A binder for this Macro domain-containing protein, from Coriobacteriales, faces a mixed chemical problem. The site combines helices, loops and an exposed strand edge, so nonpolar side chains, charged groups and backbone hydrogen bonding all have to be accommodated together.

Target sequence: MLAVIHASVVDQPVDAIVNAANAALAGGGGVDAAIHAAAGPELDLACRAIGHCNTSEAVITPSFNLQRTTGARHIIHTVGPIYARYSRKRNAELLEACYRNSCEMALESNDTSLAFCSISTGVYGYPAEDALPIAISTLFEYADSFNPLLFCLYTASEYRRGVSIINCVATTHQEGDRLIIDAVK

Starting 64-residue minibinder: MYRSEVRLKSGEKVIIRFNGRADLEAVKKRAEEIASKPSVAKAEVARRGSHLVIEVYFGPKRRR

This is the structural model for those sequences.
């Protein structure tokens, strides 16, 4: 089941969480910093050994300290497009690939629950009005593959705006703290 | 010799997933570069369906 929640991805008791990483895999700001802090310094060592992840590709690592705190087994690192670097069409292709490749990697690793942050909508500058429909339509293809499949929006302002955008492109209903995606329009 | 308190456990694995158009020779070269790192026991190229991957295994190399 695909749902949107007002929460940090790092806190989710799921098999895998998805990190909005930079290409150097060197912990940055925002969600990436929070994930590195929660996973601990072993994640930095693993990411340094890998060295690089191309835009739209994905890397899966152990969850390190998250295994003990949330039960997550894996962190999937994917690099979204820096919006100003690409055409509108290319940005959409790259962003879709981030969501698709991360879901496929989770399936290949036998993960049955998965949580995302919003990729590229922070400092990478992807407008939420364009990014969130891509995220929801892509993730909805995997709604039956994960229980749950979570799309996490962290701040209250991001969540309220995100829900407004998502309701334009999807049929939804609320269950507790989860906005369930019933269909993509 | 002083050891860091932080180390990767032997047998822990990372997988790098490439798209289906990735050049095999470039992927092999990347795997060799990763395998040279002190924290990496081995790095192996494999195909998973239509995609190439590098499976990176952490832990010590032989030291003696």
């Amino acid at each position: 089941m695909l749902a949107v929640i007002h929460a940090s991805v790092v806190d989710q008791p799921v098999d895998a969480i998805v990190n909005a990483a930079n290409a150097a895999l060197a912990g940055g700001g925002g969600v990436d910093a929070a994930i590195h802090a929660a996973a601990g310094p072993e994640l930095d060592l693993a990411c340094r050994a890998i060295g690089h992840c191309n835009t739209s590709e994905a890397v899966i690592t152990p969850s390190f300290n998250l295994q003990r705190t949330t039960g997550a087994r894996h962190i999937i690192h994917t690099v979204g497009p820096i919006y100003a670097r690409y055409s509108r069409k290319r940005n959409a292709e790259l962003l879709e690939a981030c969501y698709r490749n991360s879901c496929e990697m989770a399936l290949e690793s036998n993960d049955t629950s998965l949580a995302f942050c919003s990729i590229s909508t922070g400092v990478y500058g992807y407008p939420a009005e364009d990014a969130l429909p891509i995220a929801i339509s892509t993730l909805f293809e995997y709604a039956d593959s994960f229980n749950p499949l979570l799309f996490c929006l962290y701040t209250a302002s991001e969540y309220r705006r995100g829900v407004s955008i998502i309701n334009c492109v999807a049929t939804t209903h609320q269950e507790g703290d989860r906005l369930i995606i019933d269909a993509v329009k | 010799m002083y050891r860091s308190e932080v180390r990767l456990k032997s047998g822990e694995k990372v997988i790098i997933r490439f798209n289906g158009r990735a050049d095999l020779e470039a992927v092999k070269k990347r795997a060799e570069e990763i395998a040279s790192k002190p924290s990496v026991a081995k790095a192996e190229v494999a195909r998973r369906g239509s995609h190439l991957v590098i499976e990176v295994y952490f832990g010590p190399k032989r030291r003696r």

Every structure and every verdict on binding here comes from a computed prediction of the interface, with nothing measured. Each round mutates the best design so far and is judged against it.

## Round 1

Problem: What does E12->W do in a binder loop?

Solution: It is computed to be favorable and is kept. Glutamate lay against target P62, near the like-charged E42. Tryptophan keeps P62 and adds F64, probably trading repulsion for nonpolar packing.

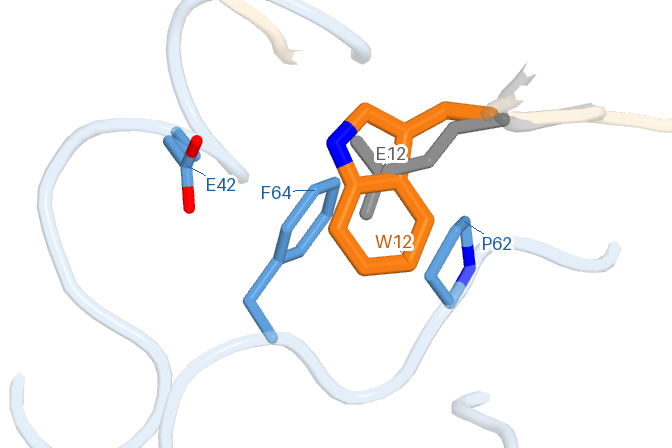
E12->W beside target E42, P62 and F64, with the old side chain gray, the new orange and target residues blue. Here and below, any dashes link polar atoms that lie close in one sampled model; some don't hold up in repeat predictions, and the text doesn't count them.

## Round 2

Problem: How do R3->Y, K13->N, R21->Q and K37->R fare together?

Solution: The set is computed to be strongly unfavorable, with no reliable pose. Binder R3 and R21 sat near target arginines, K13 grazed target I60 and P62, and K37 rested on target A49. No single mutation can be blamed.

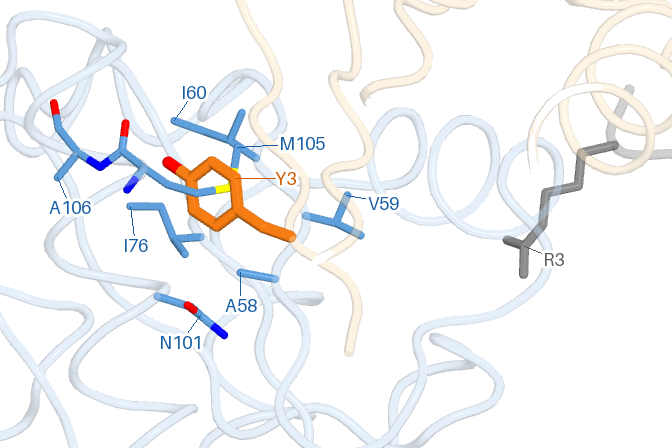
R3->Y overlaid on the earlier pose, with target residues including V59, I60 and M105.

## Round 3

Problem: Can R17->K serve on the binder's first strand?

Solution: This swap is computed to be strongly unfavorable, leaving the pose uncertain. Arginine paired backbones with target A58, hydrogen-bonded to N101, lay on M105 and formed a salt bridge with E108. Lysine keeps the charge but probably cannot replace the branched guanidinium group.

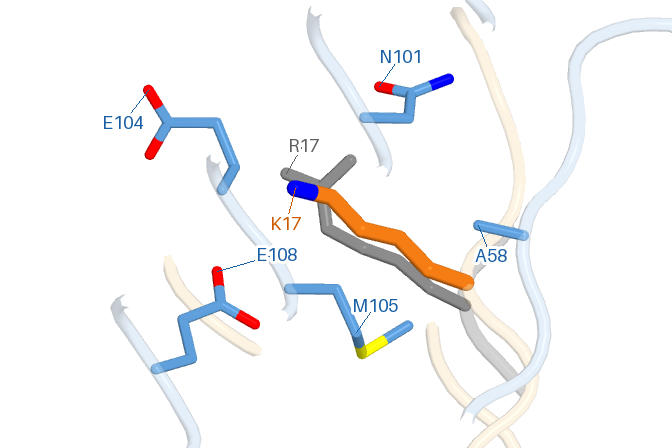
R17->K with target A58, N101, M105 and E108.

## Round 4

Problem: What follows from I15->Y on the same strand?

Solution: Tyrosine is computed to be strongly unfavorable, and the binder cannot be placed reliably. Isoleucine paired backbones with target I60 and nestled against I60 and M105. A long ring may not fit there.

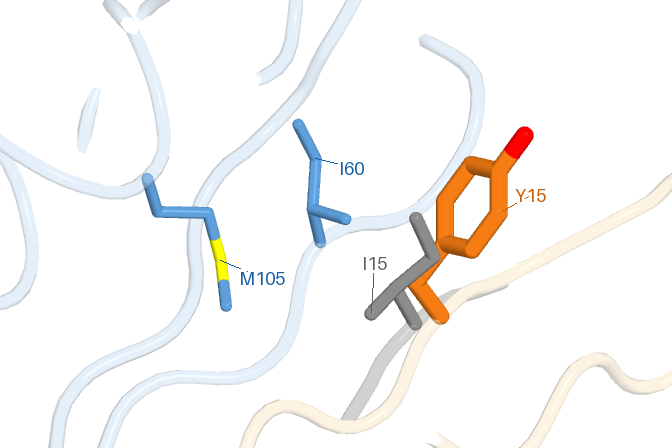
I15->Y with target I60 and M105.

## Round 5

Problem: What does R3->H do near the binder's N-terminus?

Solution: It is computed to be neutral and is not kept. Arginine sat near target R48, whereas histidine just brushes target E42. That like-charge pairing apparently costs little.

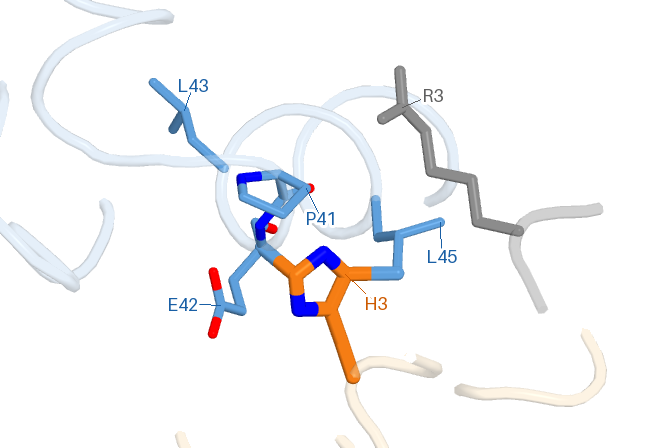
R3->H near target E42 and L45, with the old binder overlaid on the new pose.

## Round 6

Problem: How does the loop mutation K37->R fare alone?

Solution: Alone, it is computed to be unfavorable. Both side chains rest on target A49, and binder F18 and R30 even gain contacts with target E57. The contacts do not explain the loss.

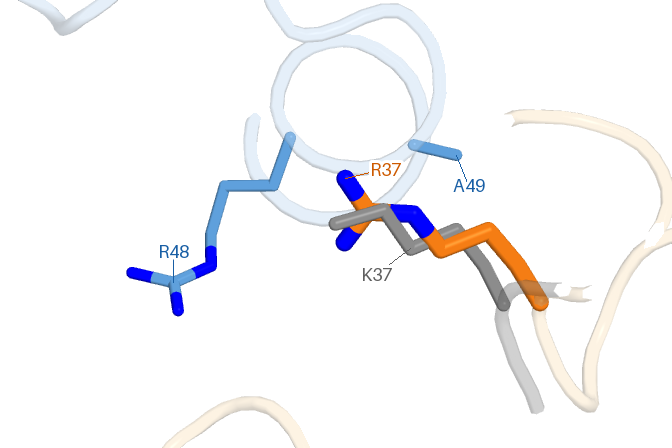
K37->R with target R48 and A49.

## Round 7

Problem: What does N19->S do just past the first strand?

Solution: Serine is computed to be unfavorable. Asparagine hydrogen-bonded to target N101, while the shorter serine, probably out of reach, holds no lasting contact. Binder K37 also leaves target A49.

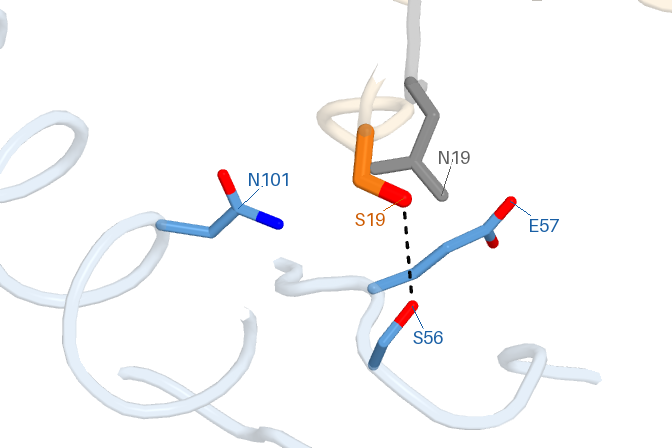
N19->S with target S56, E57 and N101.

## Round 8

Problem: And N19->K at the same position?

Solution: This mutation is computed to be strongly unfavorable, with no dependable pose. Since both a shorter and a longer side chain lose, asparagine's reach and amide group seem suited to target N101.

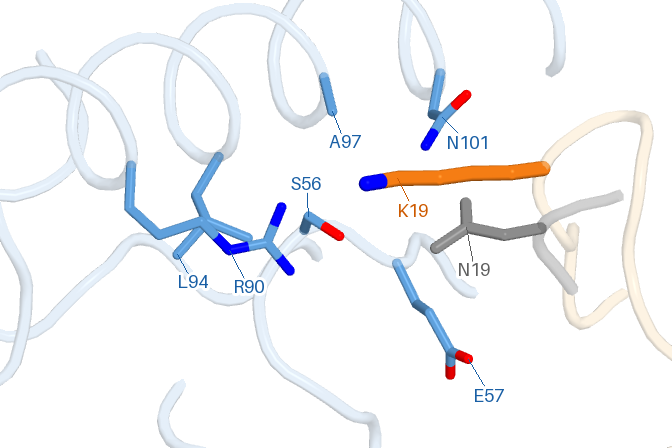
N19->K with target residues including S56, E57 and N101.

## Round 9

Problem: How does K13->Q fare on the first strand?

Solution: The change is computed to be unfavorable. Lysine grazed target I60 and P62, and glutamine grazes only P62. Binder I15 also loses target M105, which may matter more.

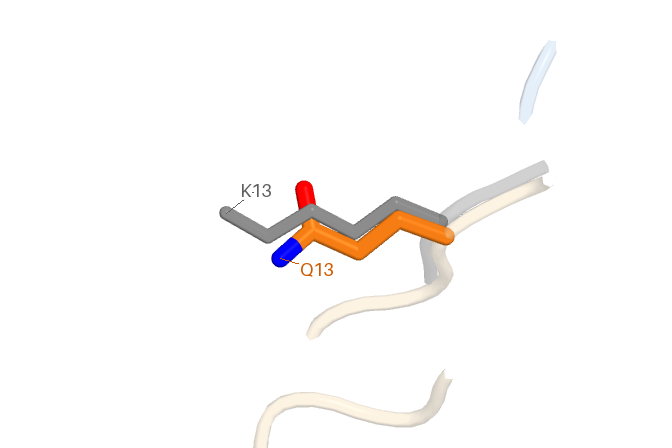
K13->Q, with no target residue close enough to draw.

## Round 10

Problem: What comes of V14->A, one residue along?

Solution: Alanine is computed to be strongly favorable and is carried forward. Valine touched target I50 and T61, and alanine keeps only T61. Binder N19 and R30 gain hydrogen bonds involving the backbone, to target E57 and I50 respectively, though binder R17 loses target N101. The smaller side chain may let the binder settle better.

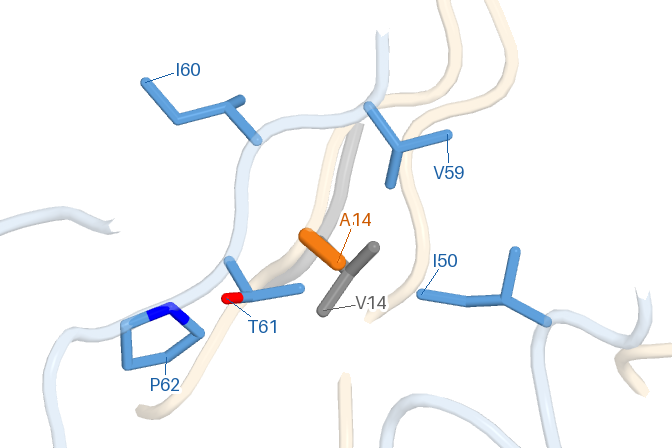
V14->A with target I50, T61 and P62.

## Round 11

Problem: What does L8->K do in the loop before that strand?

Solution: The result is computed to be unfavorable. Leucine covered target E42, L45, A46 and F64, while lysine keeps no stable contact. Despite E42, this patch appears to prefer a nonpolar partner.

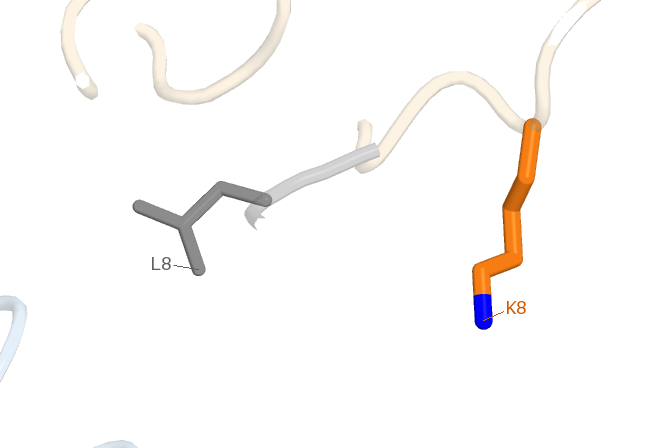
L8->K, with the old binder overlaid on the new pose and no target residue close enough to draw.

## Round 12

Problem: How does I34->V fare in the binder's helix?

Solution: Valine is computed to be neutral, so isoleucine stays. Isoleucine pressed against target I50, and valine only skims A49 and I50. Looser packing seems tolerated.

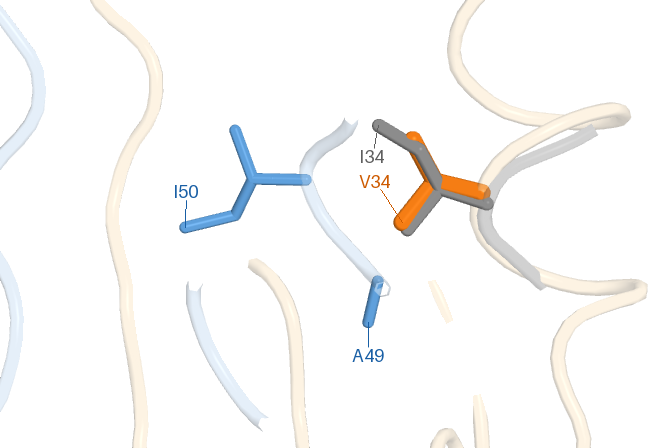
I34->V with target A49 and I50.

## Round 13

Problem: What do K13->V, G20->P, R30->F and V53->M do together?

Solution: The group is computed to be favorable, and all four are kept. In the binder's helix, F30 replaces arginine's hydrogen bonds to target I50 and H52 with packing against both. V13 grazes the target as lysine did, P20 makes no lasting contact, and M53 newly brushes target E108. Binder R17 regains target N101, N19 bonds to target S56, and F18 meets target E57. The credit cannot be divided.

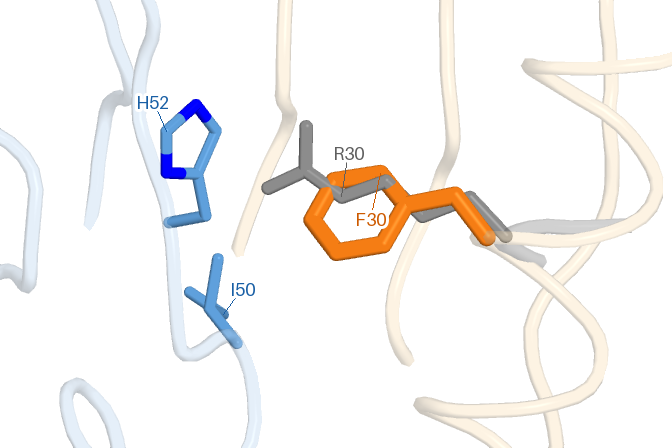
R30->F with target I50 and H52.

## Round 14

Problem: What does the loop charge reversal R7->E do?

Solution: Reversing the charge is computed to be neutral and is not adopted. Either side chain only skims target E42 and L45, probably too loosely for charge to matter.

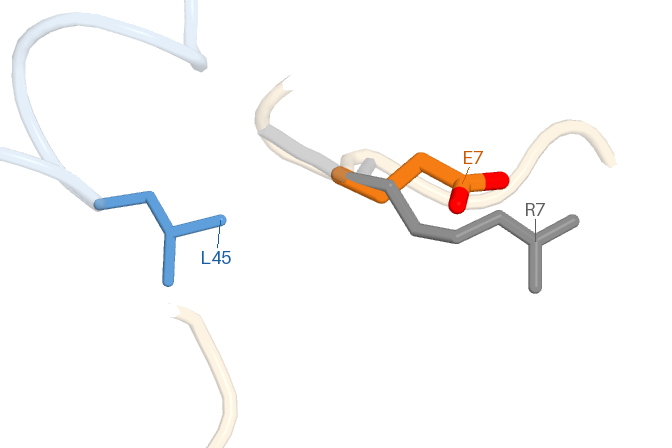
R7->E with target L45.

## Round 15

Problem: How does I34->Y fare in the helix?

Solution: It is computed to be strongly unfavorable, and no trustworthy pose emerges. Isoleucine rested on target I50. Since valine is tolerated, tyrosine probably exceeds the available room.

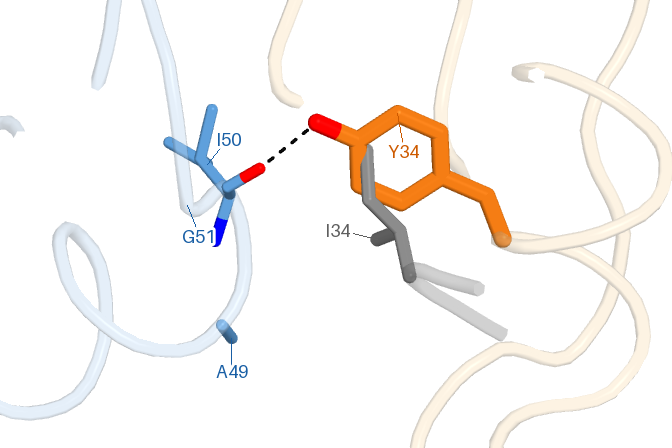
I34->Y with target A49, I50 and G51.

## Round 16

Problem: What follows from R17->K, N19->F, K37->Y and M53->K?

Solution: Together they are computed to be strongly unfavorable, with the pose unresolved. Binder R17 engaged target N101 and E108, N19 bonded to target S56, E57 and N101, K37 bonded to the backbone of target A49, and M53 brushed E108. R17->K could suffice, given round 3, but the others may contribute.

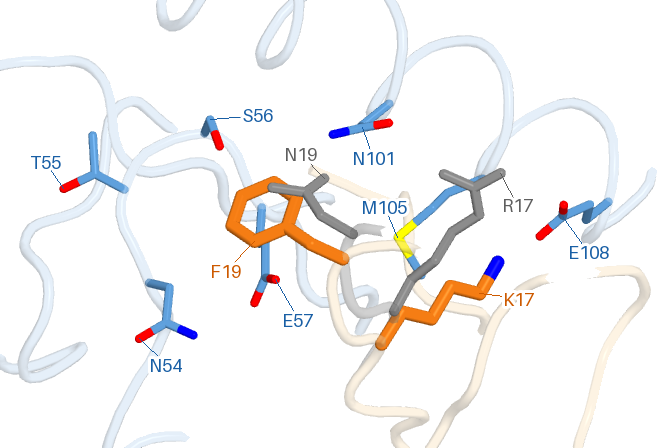
R17->K and N19->F overlaid on the earlier pose, with target residues including S56, E57, N101 and E108.

## Round 17

Problem: How do R7->K, I15->Y, S39->N and F58->Y fare together?

Solution: This combination is computed to be strongly unfavorable and yields no reliable pose. Binder R7 and S39 lay by target L45, F58 on target A46, and I15 on target I60 and M105. Round 4 makes I15->Y a suspect without clearing the rest.

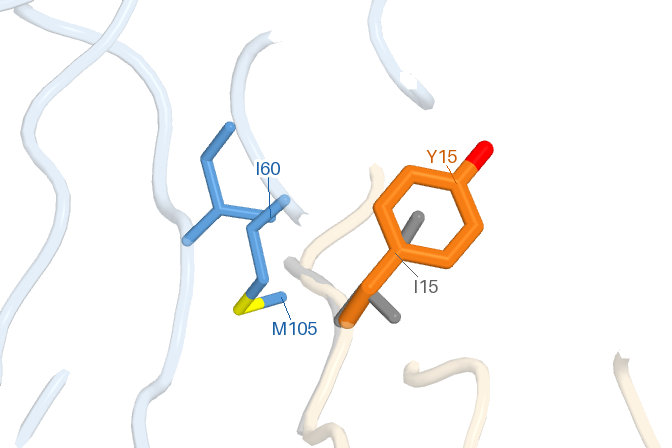
I15->Y with target I60 and M105.

## What the predictions favor

The best design overall comes from round 13 and carries E12->W, K13->V, V14->A, G20->P, R30->F and V53->M. Against the start it is computed to be strongly favorable, with a confidently predicted interface.

Final sequence: MYRSEVRLKSGWVAIIRFNPRADLEAVKKFAEEIASKPSVAKAEVARRGSHLMIEVYFGPKRRR

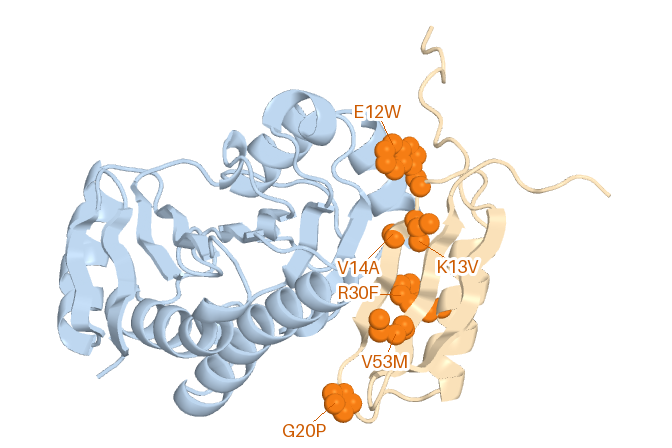
The final complex, with the target pale blue, the binder pale orange and side chains that differ from the start as orange spheres.

The predictions favor a binder strand paired with target A58 and I60. Along it, binder position 14 does best with a small alanine, 15 with isoleucine against target I60 and M105, and 17 with arginine reaching target N101 and E108. Just beyond, asparagine at 19 suits target S56, E57 and N101.

Nonpolar side chains cover the rest: binder V6, L8 and W12 on the patch around target L45, P62 and F64, and binder I16, F30 and I34 around target I50, with F30 tested only in a group. Binder positions 3 and 7 appear tolerant. The predictions argue against tyrosine at binder 15 or 34, lysine at 8, 17 or 19, serine at 19, glutamine at 13 and arginine at 37.